The target is acylphosphatase from a Planctomycetaceae bacterium.

Target sequence: MRSIPSMCEPELNSLAREVSYFGHVQGVGFRWTTSRIARRHDVVGNVRNEPDGTVTLRVQGPSAVVQAFLDEIASTMSGYITRVETKGIAFQDDLAGFRIIR

Starting minibinder sequence: SPLRREVLDRIERYIELFEAEGFDDFVRLAKIAVRDARASDDAEIDAEELIALFEDGIQRHGEENPSAAAQLREMIEELE

The predicted pose of the binder on its target:
């Protein structure tokens, strides 16, 4: 009768990433756009402008959701982005919400 | 700091002024933000998102239009 396994195992299907966006990415609504996209996905994290002109995104959530979120940013902002660097970061169980950091 | 409906009215008037100054990308995004805020049952607005838009407007256009940049800085202070 019980056909559904436990769905509360985030480390198995979850990931955390730090993504650096290069290009004409500051002054163009990148942080606003990223925050609005984050509202439509089950992700937490933050986005900030860096002094070197790049935008840094930190995001975590279910693996498929994080990938869909990143794909939507790339599609939406493709005209501004010239290079993307991605690395894994430590997953934090107690984060809530998505924020813009100034 | 949270936004109120009266603050939204003031922001919308500033958006119309900035439209005349040629801040097209900023104006388009800010209009969407205000529209969505007015449609929400939640009276609170994400001030971080609006501040980020205003900062982007200043960064992109502030050198060529210092008066508009000063107005955007005033709005940021009101949202903080």
């Amino acid at each position: 009768m019980r056909s559904i396994p436990s769905m509360c195992e985030p480390e198995l299907n979850s990931l955390a990433r730090e993504v650096s966006y290069f290009g004409h990415v500051q002054g163009v609504g990148f942080r606003w756009t990223t925050s609005r996209i984050a509202r439509r996905h089950d992700v937490v994290g933050n986005v900030r402008n860096e002094p070197d002109g790049t935008v840094t995104l930190r995001v975590q959530g279910p693996s498929a959701v994080v990938q869909a979120f990143l794909d939507e940013i790339a599609s939406t902002m493709s005209g501004y982005i010239t290079r993307v660097e991605t690395k894994g970061i430590a997953f934090q169980d107690d984060l809530a919400g998505f924020r813009i950091i100034r | 700091s949270p936004l109120r409906r009266e603050v939204l009215d003031r922001i919308e008037r500033y958006i119309e002024l900035f439209e005349a100054e040629g801040f097209d990308d900023f104006v388009r995004l800010a209009k969407i933000a205000v529209r969505d805020a007015r449609a929400s049952d939640d009276a609170e607005i994400d001030a971080e998102e609006l501040i980020a838009l205003f900062e982007d407007g200043i960064q992109r256009h502030g050198e060529e239009n210092p008066s508009a940049a000063a107005q955007l800085r005033e709005m940021i202070e009101e949202l903080e």

No experiment stands behind these structures or binding outcomes; all are predictions.

## Mutant 1

If we swap the binder's D to M at position 36 and D to T at position 56, we see far looser predicted binding than for the starting design, our first incumbent. In the incumbent, D36 on helix 2 forms a salt bridge with target R36. D56 on helix 3 pairs with target R31, rests against G27 and hydrogen-bonds to the G29 backbone. The mutant cannot be placed reliably, plausibly because both swaps take a negative charge away from an arginine.

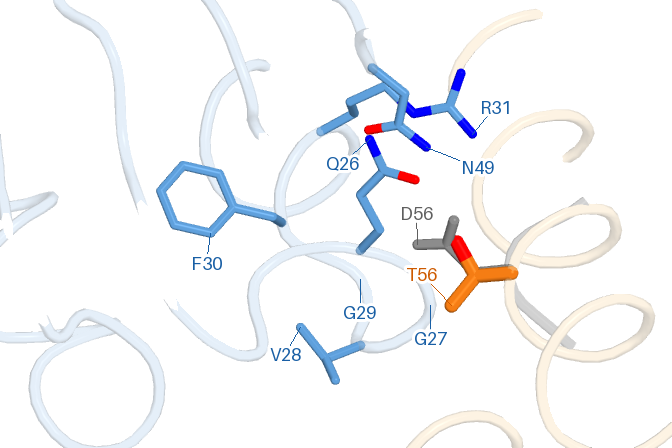
D to T at position 56, overlaid on the incumbent's pose, with the old side chain gray, the new one orange and target residues, including G27, G29 and R31, blue. Dashes in these pictures mark polar contacts in a single prediction; the description keeps to bonds found in a majority of the models.

## Mutant 2

Changing L to M at position 29 and D to F at position 56 greatly hurts predicted binding. M29 keeps the leucine's contact with target W32. F56 also settles against W32, abandoning the aspartate's bonds to target G29 and R31, which a phenyl ring cannot make. The binder shifts, and its I32, E48 and I51 each lose a contact.

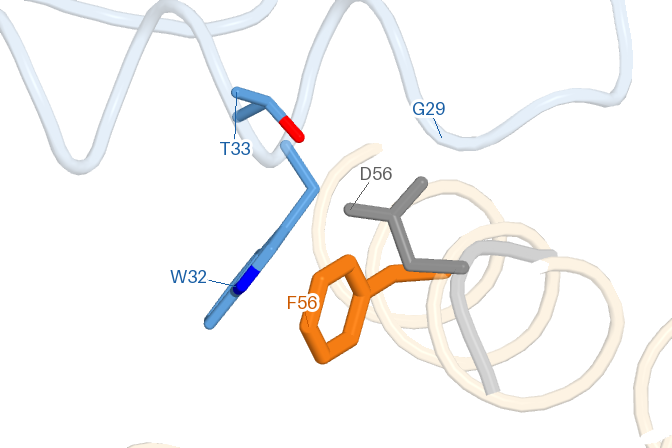
D to F at position 56 near target G29, W32 and T33, with the old binder overlaid on the new pose.

## Mutant 3

The predicted outcome for D to W at position 56 and E to F at position 80, against the incumbent, is a large loss. The original acids pair with target R31 and R102, respectively. No dependable pose emerges, suggesting that aromatic bulk is a poor substitute for these salt bridges.

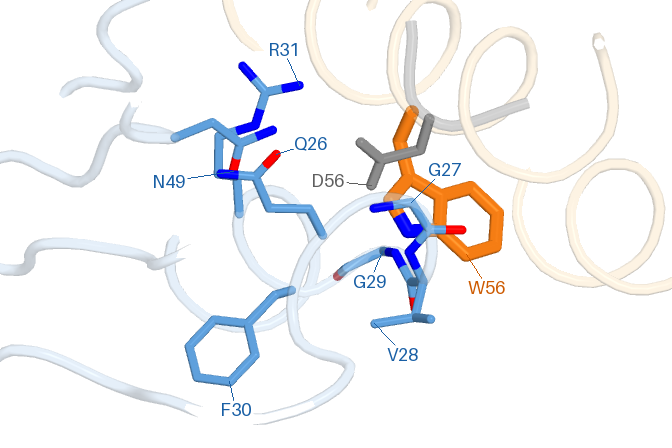
D to W at position 56, overlaid on the incumbent's pose near target G27, G29 and R31.

## Mutant 4

According to the prediction, A to V at position 33 with A to R at position 52 makes the binder much worse at holding the target. Binder A33 lies against target W32, and A52 against target R31 and I100. The mutant's placement is uncertain, but larger side chains may crowd these spots, and the new arginine may repel R31.

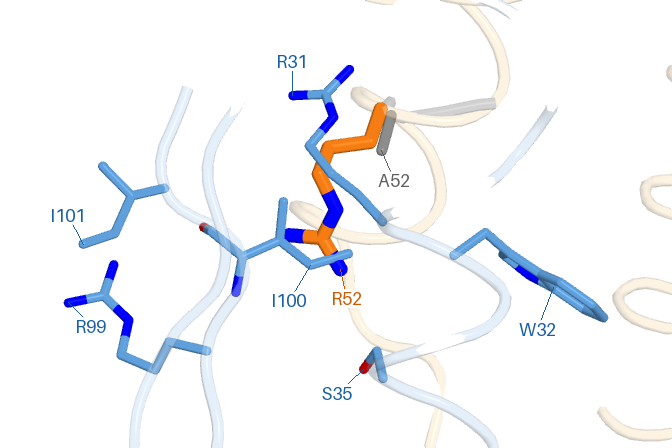
A to R at position 52, overlaid on the incumbent's pose near target R31 and I100.

## Mutant 5

If we introduce L to S at position 29 and E to I at position 55, modelled binding becomes far looser. Binder L29 touches target W32, while E55 bridges target R31 and R102. Isoleucine cannot balance those charges, a likely cost, though the mutant has no trustworthy pose and the serine may contribute.

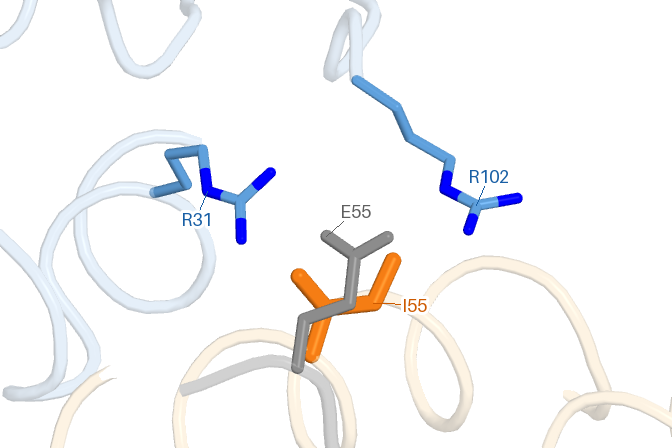
E to I at position 55, overlaid on the incumbent's pose beside target R31 and R102.

## Mutant 6

Swapping L to V at position 53 and E to R at position 55 badly hurts predicted binding. With no settled pose, we can only reason from the old contacts. Valine may fall short of target W32, which the leucine reaches, and R55 would put a positive charge beside target R31 and R102.

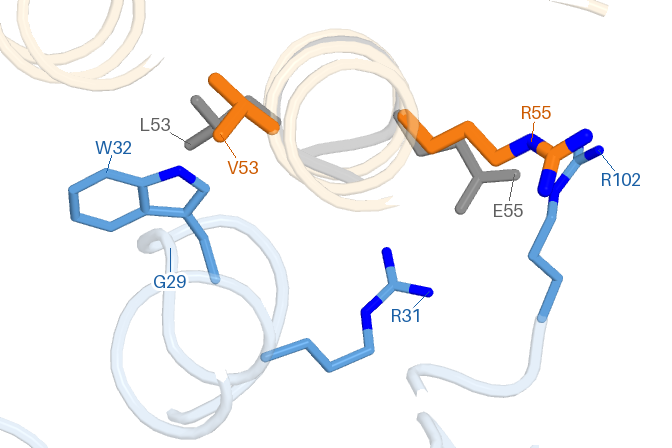
L to V at position 53 and E to R at position 55, overlaid on the incumbent's pose near target R31, W32 and R102.

## Mutant 7

For E to P at position 49 with D to T at position 56, the computed outcome is a large loss. Binder E49 touches target W32 and I100, hydrogen-bonds to S35 and pairs with R36 and R39. Proline lacks a backbone amide hydrogen and may distort helix 3, while threonine again removes the charge facing target R31. The binder finds no convincing placement.

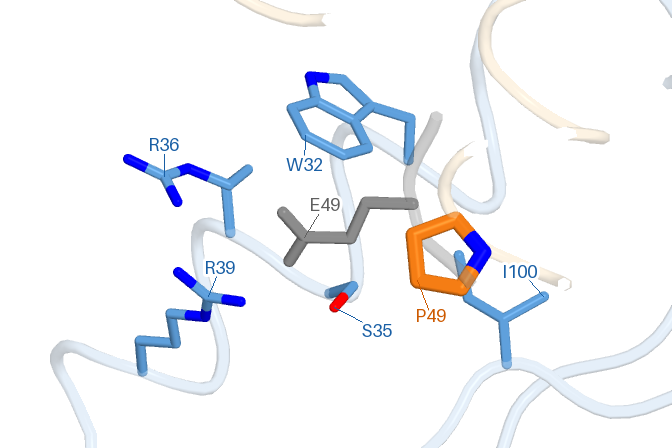
E to P at position 49, with target W32, S35, R36 and R39.

## Mutant 8

The prediction is that A to D at position 52 and D to K at position 56 leave the binder much worse at holding the target. The pose is unresolved, but D52 would press a charge against the target's nonpolar I100, and K56 would turn attraction to target R31 into repulsion.

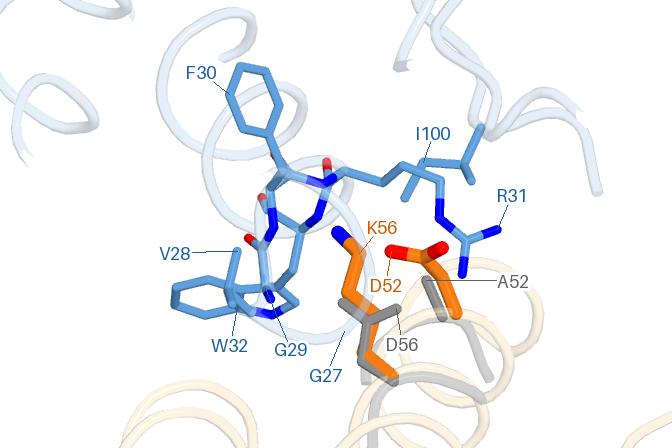
A to D at position 52 and D to K at position 56, overlaid on the incumbent's pose near target G29, R31 and I100.

## Mutant 9

If we make the swaps L to M at position 53 and E to K at position 55, we see far looser predicted binding. No reliable complex is found. Methionine remains a nonpolar partner for target W32, so the charge reversal beside target R31 and R102 is the likelier cause, although neither swap is tested alone.

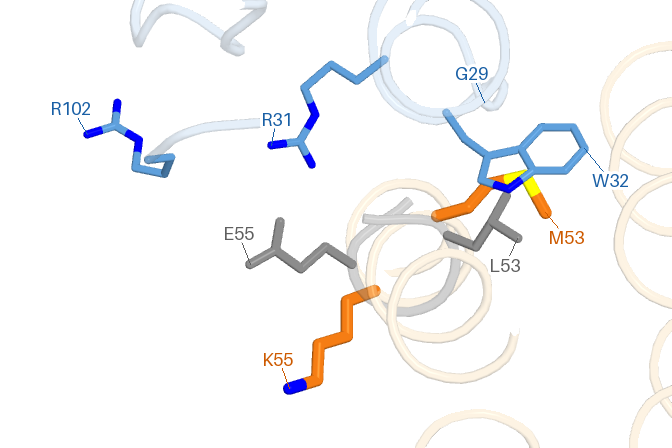
L to M at position 53 and E to K at position 55, with target R31, W32 and R102.

## Mutant 10

Changing I to M at position 32 and A to Y at position 52 sharply hurts modelled binding. Binder M32 fails to keep the isoleucine's steady contact with target W32, and Y52 lies against target I100 and R102 instead of R31 and I100. Binder E48 loses its hydrogen bond to the I100 backbone, and D36 and E49 lose some packing, as though the tyrosine were wedging the surfaces apart.

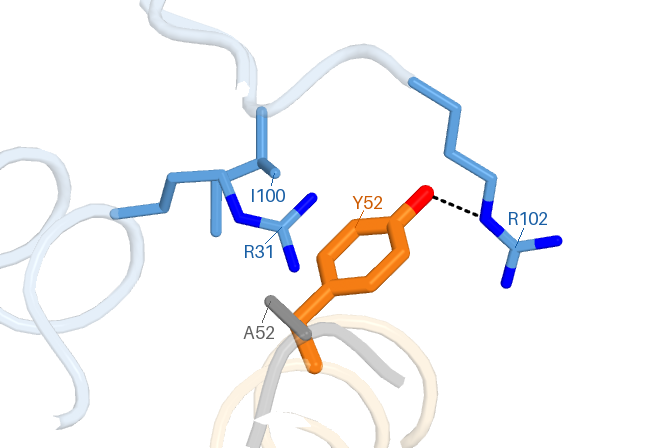
A to Y at position 52, with target R31, I100 and R102.

## Mutant 11

Compared with the incumbent, the predicted outcome for L to I at position 29 and E to D at position 48 is a wash. I29 still meets target W32. The shorter D48 only grazes target I100, giving up the glutamate's backbone hydrogen bond there and its salt bridge to target R99. Binder I32, D36 and D46 also lose contacts, so the contacts do not explain the even result. The starting design remains the incumbent.

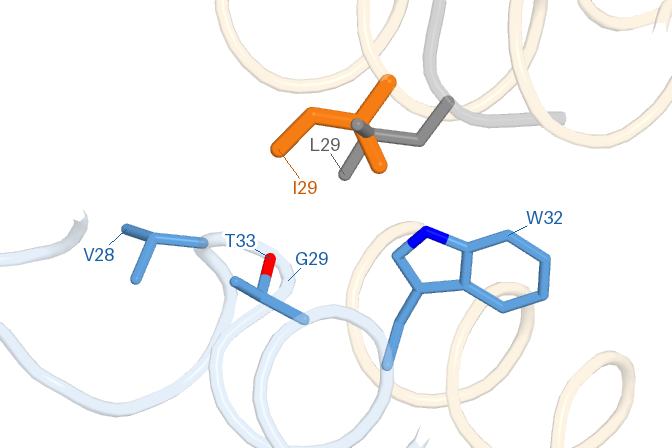
L to I at position 29, with target V28, G29, W32 and T33.

## Mutant 12

According to the prediction, L to W at position 53 with Q to Y at position 59 makes the binder far worse at holding the target. W53 still touches target W32, while Y59 trades a hydrogen bond to target Q26 for packing against Q26 and G27. Binder I32 loses target W32 and binder D36 loses target R36, so the added bulk may displace helix 2.

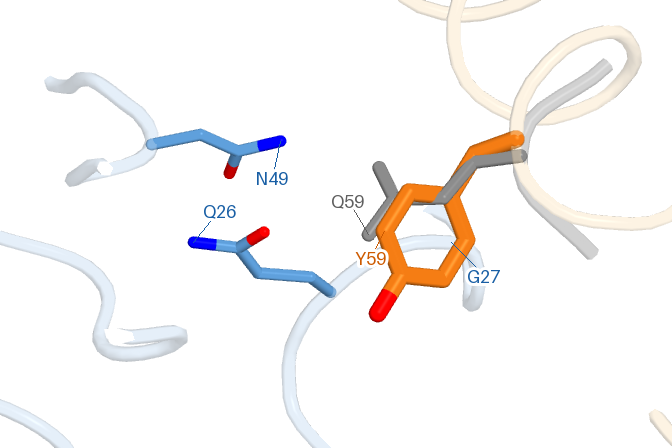
Q to Y at position 59, with target Q26, G27 and N49.

## Mutant 13

If we introduce A to D at position 52 and D to E at position 56, computed binding is far looser. No credible pose remains, even though position 56 keeps its charge. D52 may sit badly against target I100, or the longer E56 may miss the aspartate's fit at target G29 and R31.

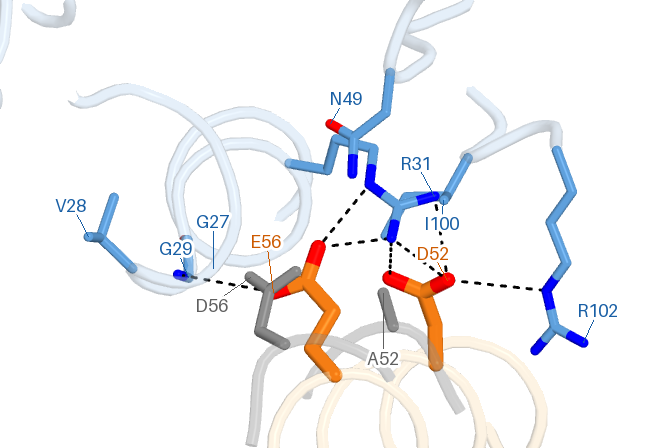
A to D at position 52 and D to E at position 56, with target G29, R31 and I100.

## Mutant 14

Swapping I to A at position 32 and R to W at position 60 helps predicted binding. Binder A32 still touches target W32. Where R60 only brushes target G27 and V28, W60 lies against them, perhaps because a flat ring suits this loop. Binder E44 gains a salt bridge to target R99, and Q59 gains contact with target G27. Either swap could be responsible, and both pass into the new incumbent.

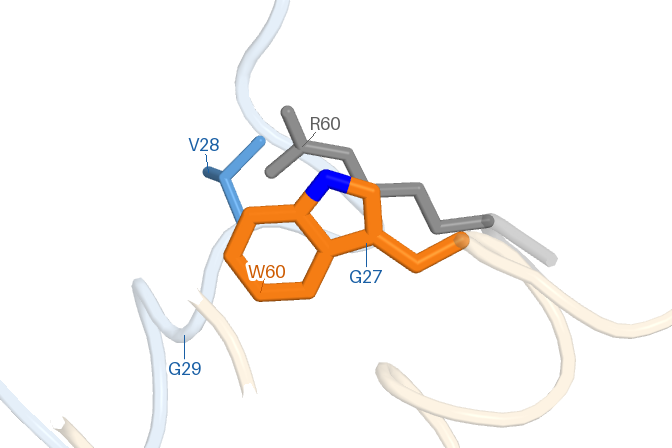
R to W at position 60, with target G27, V28 and G29.

## Mutant 15

The modelled outcome for A to Y at position 32 and D to E at position 36, against the new incumbent, is a large loss. E36 preserves the salt bridge to target R36, but Y32 loses the alanine's contact with target W32. Although binder W60 gains target H24, binder E44 and E48 both lose their pairing with target R99. Tyrosine may be too large for its spot, unsettling the wider fit.

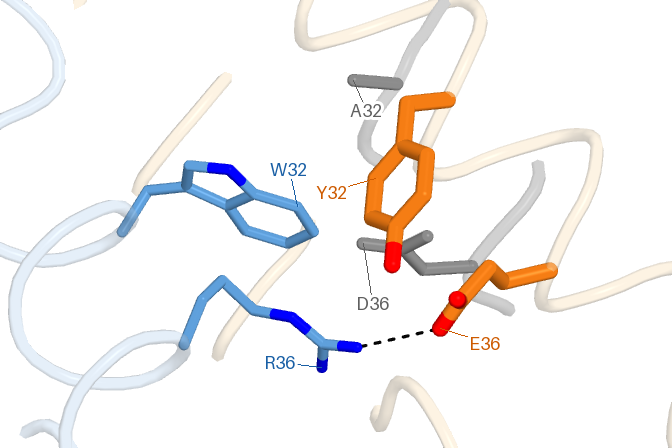
A to Y at position 32 and D to E at position 36, with target W32 and R36.

## Mutant 16

By the prediction, A to I at position 32 with E to L at position 49 makes the binder better at holding the target. The restored I32 touches target W32, as the alanine does. L49 keeps contact with W32 but gives up the glutamate's bonds to target S35 and R39, suggesting that a nonpolar neighbor for the ring can outweigh them. Binder E48 gains packing against target I100, while A52 loses packing against target R31. Both swaps carry forward, their separate effects unknown.

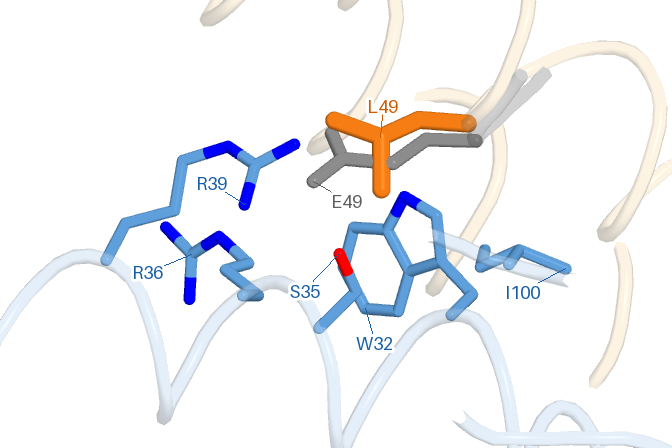
E to L at position 49, with target W32, S35 and R39.

## Mutant 17

If we introduce L to N at position 29 and W to R at position 60, we see tighter predicted binding. N29 lies against target W32 as the leucine does. The restored R60 keeps target G27 but not V28, and binder Q59 loses packing against target Q26. These contacts do not explain the gain, and they caution against crediting tryptophan alone for mutant 14. This mutant becomes the incumbent.

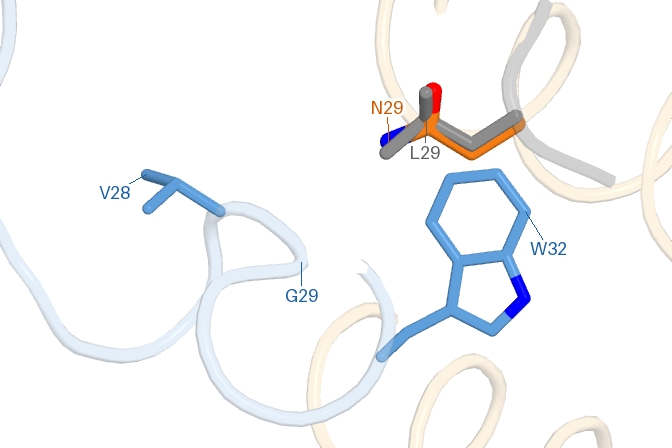
L to N at position 29, with target V28, G29 and W32.

## What the predictions favor

Mutant 17 is the best design overall, predicted to bind far better than the start, with a confidently modelled interface. Positions 32 and 60 have reverted, leaving only L to N at position 29 and E to L at position 49.

Final sequence: SPLRREVLDRIERYIELFEAEGFDDFVRNAKIAVRDARASDDAEIDAELLIALFEDGIQRHGEENPSAAAQLREMIEELE

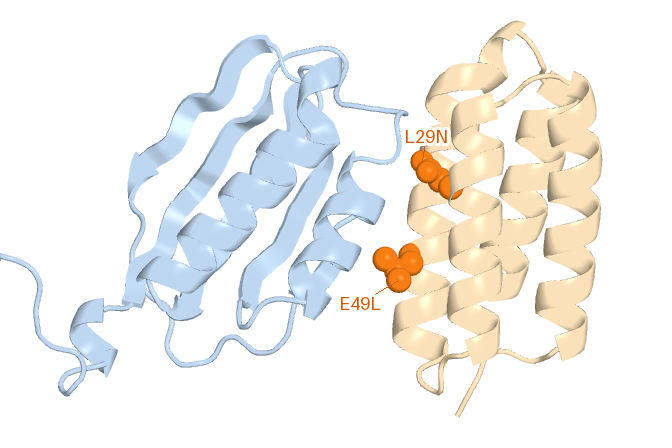
The final complex, with the target pale blue, the binder pale orange and side chains that differ from the start as orange spheres.

The predictions favor uncharged, modestly sized side chains around target W32, supplied by binder N29, I32, A33, L49 and L53. Around that patch, they favor binder acids facing target arginines: D36 for R36, E44 and E48 for R99, E55 and D56 for R31, and E55 and E80 for R102. A small alanine at binder position 52 fits against target I100 and hydrogen-bonds through its backbone to R31, while binder D56, Q59 and R60 hold the target loop from Q26 to G29.

The predictions disfavor removing or reversing the charge at binder positions 55 and 56, replacing A52 or L53, and putting methionine or tyrosine at 32 or proline at 49, though each warning rests on paired swaps. Not every salt bridge needs keeping: the favored design has leucine at 49, where an acid once met the target's arginines.